The target was the phage gp6-like head-tail connector protein.

Target sequence: MTAPVSLTEAKLFLRVEHEAEDGLIQTLIDAARARVEGEVGLCLTSTSPAPLRLAVMMLVMRAYERGDGEMSAAPVEGWIAPYRVVRL

Starting antibody Fv: VH: EVQLVQSGAEVKKPGSSVKVSCKASGGSIIRYLFSWVRQAPGQGLEWMGVIFRLLRIENYAQKFQGRVTITADESTSTAYMELSSLRSEDTAVYYCARSDTSPESLLSAAYWGQGTLVTVSS VL: NFMLTQPHSVSESPGKTVTISCTRSSGSIGINGVQWYQQRPGSAPTTVIYDNDKRFSGVPDRFSGSIDSSSNSASLTISGLKTEDEADYYCQSTDLKGFDVVFGGGTKLTVL

Predicted starting complex, target first:
Amino acid sequence: MTAPVSLTEAKLFLRVEHEAEDGLIQTLIDAARARVEGEVGLCLTSTSPAPLRLAVMMLVMRAYERGDGEMSAAPVEGWIAPYRVVRL
Amino acid sequence: EVQLVQSGAEVKKPGSSVKVSCKASGGSIIRYLFSWVRQAPGQGLEWMGVIFRLLRIENYAQKFQGRVTITADESTSTAYMELSSLRSEDTAVYYCARSDTSPESLLSAAYWGQGTLVTVSS
Amino acid sequence: NFMLTQPHSVSESPGKTVTISCTRSSGSIGINGVQWYQQRPGSAPTTVIYDNDKRFSGVPDRFSGSIDSSSNSASLTISGLKTEDEADYYCQSTDLKGFDVVFGGGTKLTVL
Repeated sequence: MTAPVSLTEAKLFLRVEHEAEDGLIQTLIDAARARVEGEVGLCLTSTSPAPLRLAVMMLVMRAYERGDGEMSAAPVEGWIAPYRVVRL
Repeated sequence: EVQLVQSGAEVKKPGSSVKVSCKASGGSIIRYLFSWVRQAPGQGLEWMGVIFRLLRIENYAQKFQGRVTITADESTSTAYMELSSLRSEDTAVYYCARSDTSPESLLSAAYWGQGTLVTVSS
Repeated sequence: NFMLTQPHSVSESPGKTVTISCTRSSGSIGINGVQWYQQRPGSAPTTVIYDNDKRFSGVPDRFSGSIDSSSNSASLTISGLKTEDEADYYCQSTDLKGFDVVFGGGTKLTVL
């Protein structure tokens, strides 16, 4: 219910003003969220630490602009590493 | 091409407040990180705070916590910094700065305003 | 929190090479990216290097950035010095735990 990045926020960031790609963009949000959650060991919400919410947004942007859907966390490693949980 | 145009110089008395504006030529404020940085005469750059309105990010340097407020108005493409309870050591040039949007550049101050001199004197 | 320490000043002759260091007090340098800014007298800063070693658009190849993990420092290197390079140079990085932006104290480059 409280996603770290909403469809509206992602569309504004990407400068997408139409609804034709809503399904694609939502899929990218879900994939980016899952990737960051897998790296840090935490569930992400709209109240998660700012660097983690930024990391999700950046992965959506890269996947959208490249068009290949790749979700490597490498570009955001410096942002997410401080939050990585060893036991949870 | 992005240009950041700041409001003009101000002279203020101790105890008052100042609000500096920063208008972005690119139209959007909310989709970028905007930082405020000041420089006292003869001194280095000092970070004051940051806003990224789209993701509801707002953070201030501990030195200014409680005295500084950074806001943005998307309808006018303008960011603002307000500093209250002014003291003589707040005399400085105040800069706004905007990021780019790639992961490699988001944490950099890619574009800078021309600066606004605020002088605090009795 | 961490600090970034720069030499107060450096000087060198036209045509030569200068290196300006930026040493981080705690945590690994470069993990969150190191930026370098140039500020000429009376002017706003401009970006020279971002993300450790990437040149900002329009910056000449004679400007380069690097990281040295063994000394926990970043460096700005300017080869083929020109008189127009005379300026103050600041390194900067961000501590994402707490989202704190940190500037070095600045280095005055004099080209003699």

Every structure and every change in binding described here was computed, and none was measured.

The first design changed T to I at position 101 of the heavy chain (HC), with residues numbered sequentially along each chain. The threonine had rested against target F13. The modelled interaction got much stronger. Isoleucine kept F13 and also reached target L54, so replacing a hydroxyl with hydrocarbon probably suited this greasy patch. This design became the template, the running best on which further mutations were made.

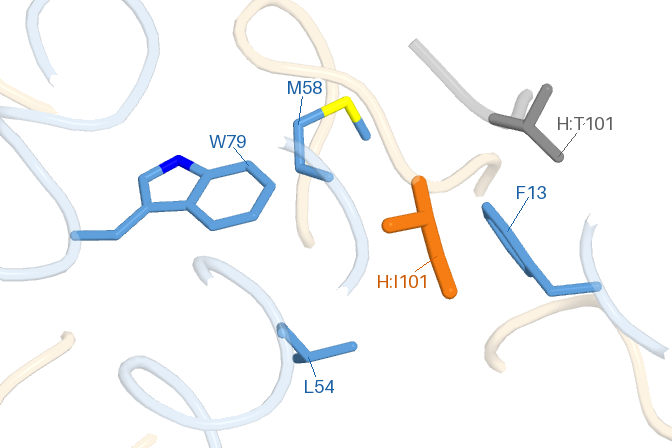
HC T to I at position 101, with the old side chain gray, the new one orange, and target F13, L54, M58 and W79 blue. Throughout, dashed lines are the polar contacts of just the one model drawn; some don't hold up in repeat predictions, and the text doesn't count them.

Next came two HC mutations, Y to E at position 32 and I to T at position 57. The tyrosine had only grazed target R15, while the isoleucine lay against target A50 and L54. Together they were predicted to impair binding. The glutamate found no lasting partner, and the threonine kept only A50. Lost nonpolar contact may have mattered, but either mutation could have been responsible.

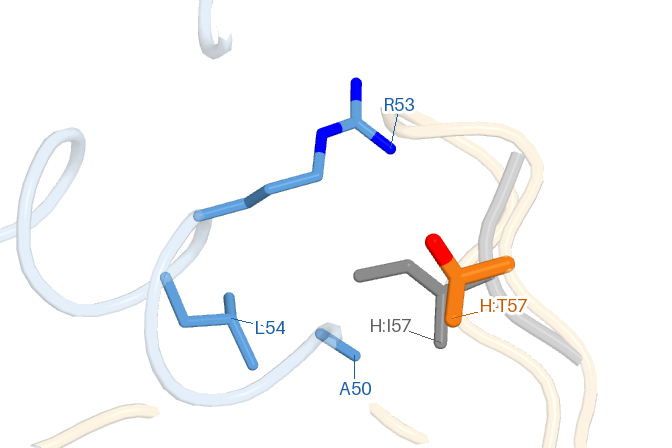
HC I to T at position 57, beside target A50, R53 and L54.

The same HC isoleucine, with its contacts to target A50 and L54, was then changed alone, I to R at position 57. This design scored far below the template. Arginine hydrogen-bonded to the backbone of target S48 and kept A50, but it lost L54 and sat near target R53. Charge repulsion and poorer packing likely outweighed the new bond.

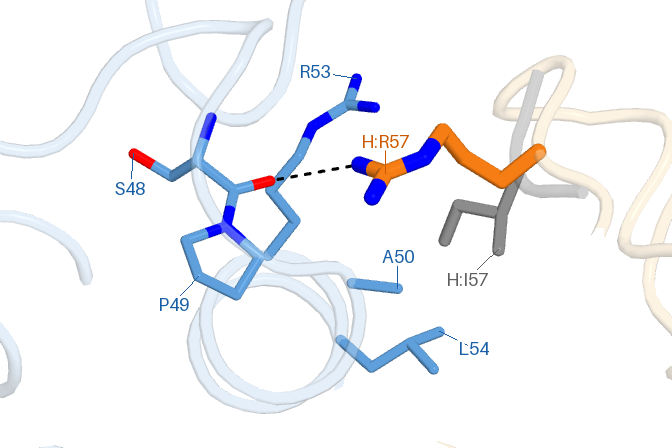
HC I to R at position 57, with target S48, A50, R53 and L54.

Another design made I to L at position 101 of HC, where isoleucine touched target F13 and L54. The swap was computed to be highly unfavorable. Leucine retained only F13. The two side chains are isomers, so on this template the different branching apparently let leucine cover less of the patch.

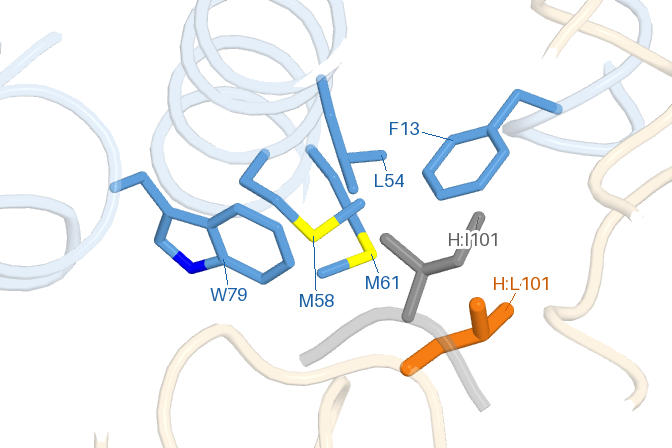
HC I to L at position 101, among target F13, L54, M58, M61 and W79.

In the light chain (LC), L to W at position 96 replaced a leucine that contacted target P51 and W79 and made a backbone hydrogen bond to target Y83. The modelled interaction got much weaker. Tryptophan kept all of these and added target G78, but neighboring LC K97 lost its hydrogen bond to the backbone of target P82, and HC L55 drew away from target E9 and R53. The bulky ring may have shifted how the antibody sat.

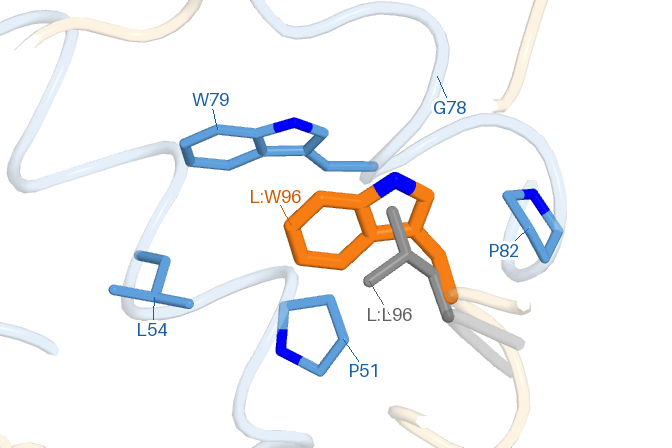
LC L to W at position 96, near target P51, G78, W79 and P82.

HC R56 formed a salt bridge with target E9 while lying close to target R53. With R to G at position 56, predicted binding was essentially unchanged. Glycine made no persistent contact, which suggested that the arginine's attraction to one neighbor had been roughly offset by repulsion from the other. The template kept its arginine.

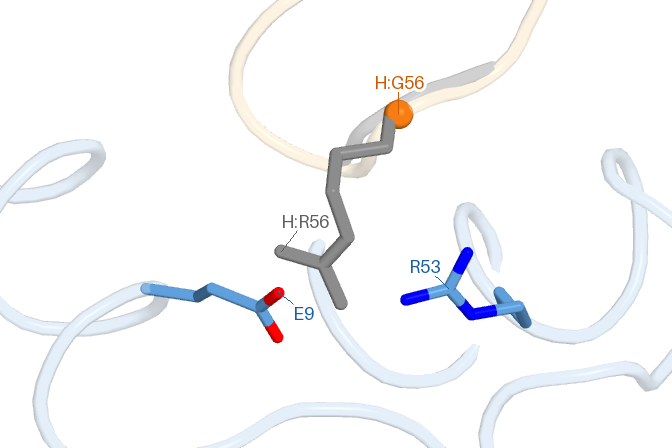
HC R to G at position 56, with target E9 and R53.

The mutation Y to W at position 32 of HC enlarged a ring that only brushed target R15. It scored below the template. Tryptophan had no stable contact with the target, and the contacts offered little to explain the drop.

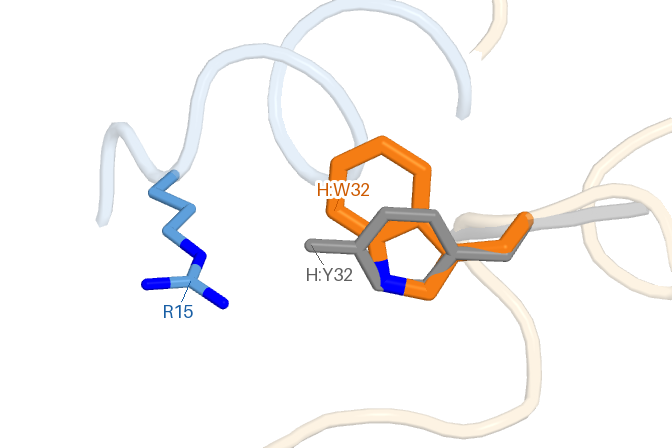
HC Y to W at position 32, beside target R15.

Then came L to S at position 55 of HC. This leucine nestled against target E9, R53 and M57, and its backbone hydrogen-bonded to R53. The mutation was predicted to impair binding severely. Serine preserved the backbone bond but none of the packing, so the leucine's nonpolar bulk seemed to be what counted.

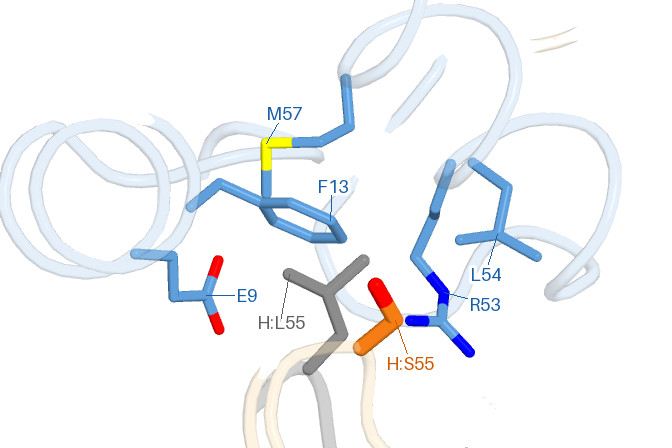
HC L to S at position 55, among target E9, F13, R53, L54 and M57.

HC S102 lay at the edge of contact with target M58 and W79. Changing S to G at position 102 weakened the modelled interaction. Glycine skimmed the same residues, so the contacts did not account for the result, although a more flexible loop was one possibility.

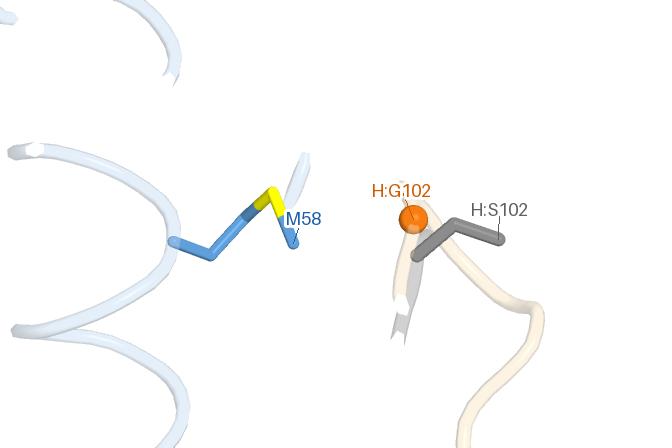
HC S to G at position 102, next to target M58.

The next design made L to I at position 54 of HC, where leucine sat against target E9, L12 and F13. It was computed to be favorable and became the template. Isoleucine touched the same residues, while adjacent HC L55 gained contact with target L54. Branching nearer the backbone may have refined the fit, though that added contact had also appeared in designs that scored lower.

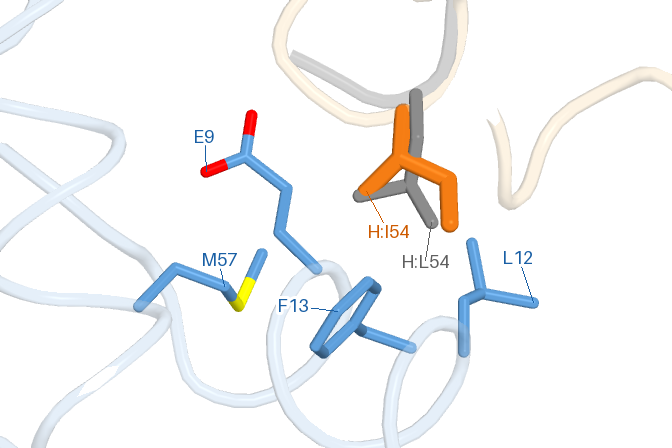
HC L to I at position 54, facing target E9, L12, F13 and M57.

One design paired L to S at position 106 of HC with F to W at position 99 of LC. The leucine had touched target L54 and W79, and the phenylalanine target A50, P51 and L54. The pair scored below the template. Tryptophan kept the phenylalanine's partners, whereas serine held only W79. Reduced cover of target L54 was a plausible cause, but neither mutation was tested alone.

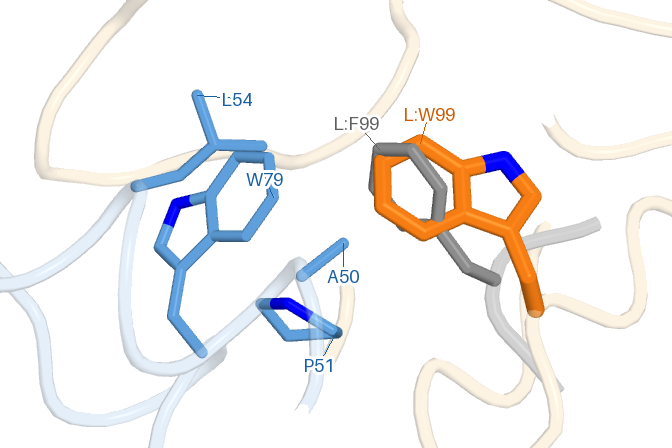
LC F to W at position 99, with target A50, P51, L54 and W79.

Another pairing joined P to T at position 103 of HC with L to I at position 96 of LC. The proline had leaned on target M58 and P75. The leucine had met target P51 and W79, with a backbone hydrogen bond to target Y83. This design was predicted to improve binding, and both mutations entered the template. Threonine made only glancing contact, while isoleucine kept P51 and W79, added target P82 and lost the hydrogen bond. The HC loop also resettled: its I101 traded target L54 for M57, its S102 reached target M61, and its E104 reached target P75. The gain could have come from either chain.

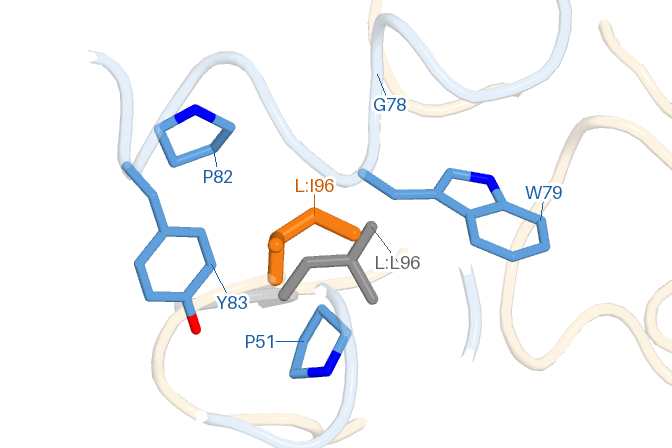
LC L to I at position 96, near target P51, W79, P82 and Y83.

In HC, R to I at position 31 replaced an arginine that hydrogen-bonded to the backbone of target F13 and lay along target R15 despite their like charges. The modelled interaction became far weaker. Isoleucine touched both residues but lost the hydrogen bond, and HC S102 slipped off target M61. That polar anchor was probably worth more than any relief from repulsion.

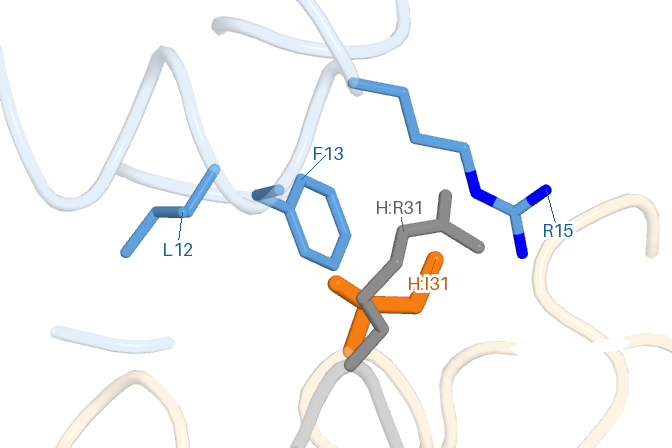
HC R to I at position 31, beside target L12, F13 and R15.

Two HC neighbors then changed together, I to L at position 101 and S to E at position 102. In the current template, the isoleucine contacted target F13, M57 and M58, and the serine target M61. The design scored about level with the template, which stayed as it was. Leucine reached target F13, L54, M57 and W79, while glutamate only grazed M58 and M61. Contacts gained and lost may have balanced.

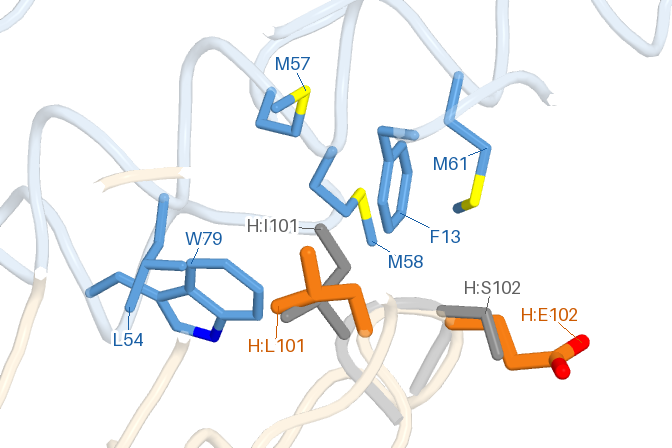
HC I to L at position 101 and S to E at position 102, with target F13, L54, M57, M58, M61 and W79.

HC I to L at position 101 was also made alone, again replacing the isoleucine that met target F13, M57 and M58. It was computed to be roughly neutral and was not carried forward. Leucine touched target F13, L54, M57 and W79. On the earlier template it had held only F13 and scored far lower, so the resettled loop had perhaps made room for either shape.

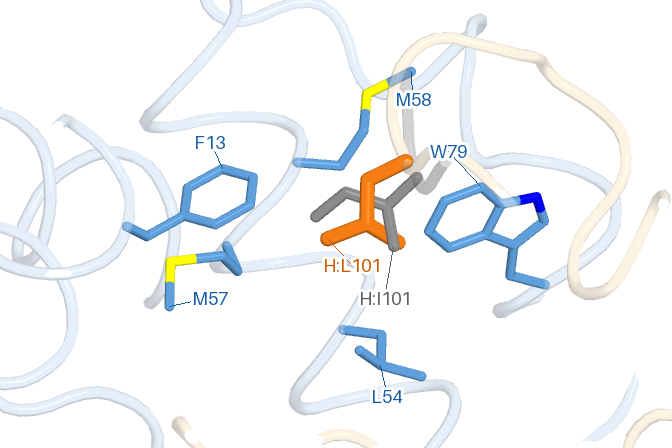
HC I to L at position 101, among target F13, L54, M57, M58 and W79.

A further design combined S to T at position 105 of HC with K to L at position 97 of LC. The serine had skimmed target W79, and the lysine had rested on target P82 and Y83. Predicted binding hardly moved, and the template was retained. Each new residue kept its predecessor's contacts, suggesting that leucine could stand in for the hydrocarbon stem of lysine.

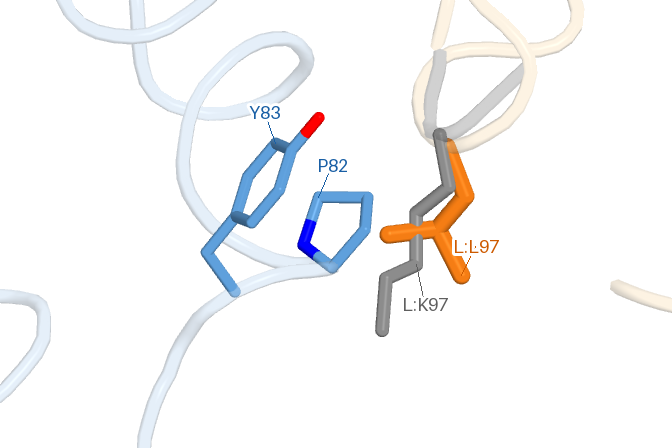
LC K to L at position 97, against target P82 and Y83.

Within HC, I to R at position 101 was paired with L to I at position 106. The old residue 101 touched target F13, M57 and M58, and the old residue 106 touched target P51, L54 and W79. The combination was computed to be strongly unfavorable. Arginine formed a salt bridge with target E65 and a hydrogen bond to the backbone of target F13, but it approached target R15, and HC R31 lost its own bond to F13. The new isoleucine held target M58 and W79, giving up P51 and L54. The polar gains probably failed to repay the disturbed packing, though the two effects could not be separated.

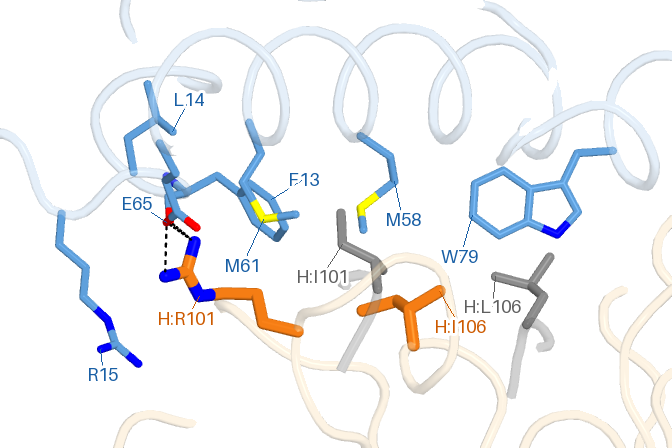
HC I to R at position 101 and L to I at position 106, with the old binder overlaid on the new pose near target F13, R15, M58, E65 and W79.

In LC, I to Y at position 31 replaced a residue in faint contact with target G78. The modelled interaction stayed about as strong, and the mutation was not kept. Tyrosine hydrogen-bonded to target E77 and lay against target G78 and A81. These contacts at the rim may have done little more than replace those with water.

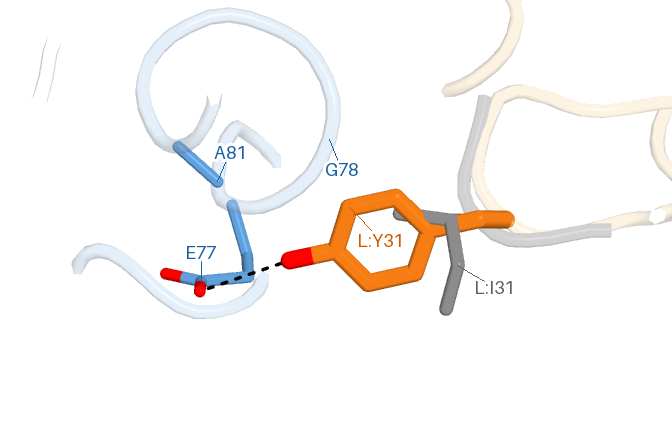
LC I to Y at position 31, with target E77, G78 and A81.

The best design overall carried HC I54, I101 and T103 together with LC I96, and it was predicted to bind far better than the starting antibody.

Its sequence was: VH: EVQLVQSGAEVKKPGSSVKVSCKASGGSIIRYLFSWVRQAPGQGLEWMGVIFRILRIENYAQKFQGRVTITADESTSTAYMELSSLRSEDTAVYYCARSDISTESLLSAAYWGQGTLVTVSS VL: NFMLTQPHSVSESPGKTVTISCTRSSGSIGINGVQWYQQRPGSAPTTVIYDNDKRFSGVPDRFSGSIDSSSNSASLTISGLKTEDEADYYCQSTDIKGFDVVFGGGTKLTVL

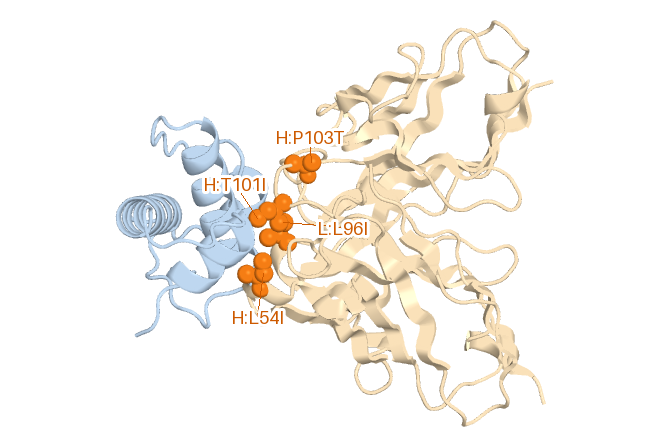
The whole final complex, with the target pale blue, the binder pale orange, and side chains that differ from the start as orange spheres.

Taken together, the predictions favored well-fitted aliphatic side chains over the target's hydrophobic surface around F13, L54, M57 and W79. Single mutations supported isoleucine at HC 54, 57 and 101 and leucine at HC 55, with leucine an equal at HC 101 only on the later template. They also favored arginine at HC 31, with its bond to the target backbone, and, for less clear reasons, tyrosine at HC 32 and serine over glycine at HC 102. Support for HC T103, HC L106, LC I96 and LC F99 came only from paired mutations. HC 56 and 105 and LC 31 and 97 tolerated the replacements tried.

The predictions argued against small polar residues at HC 55 and 101, against tryptophan at LC 96, and against arginine in place of a hydrophobic contact near target R53 and possibly R15. They favored preserving snug nonpolar packing over trading it for new hydrogen bonds or salt bridges.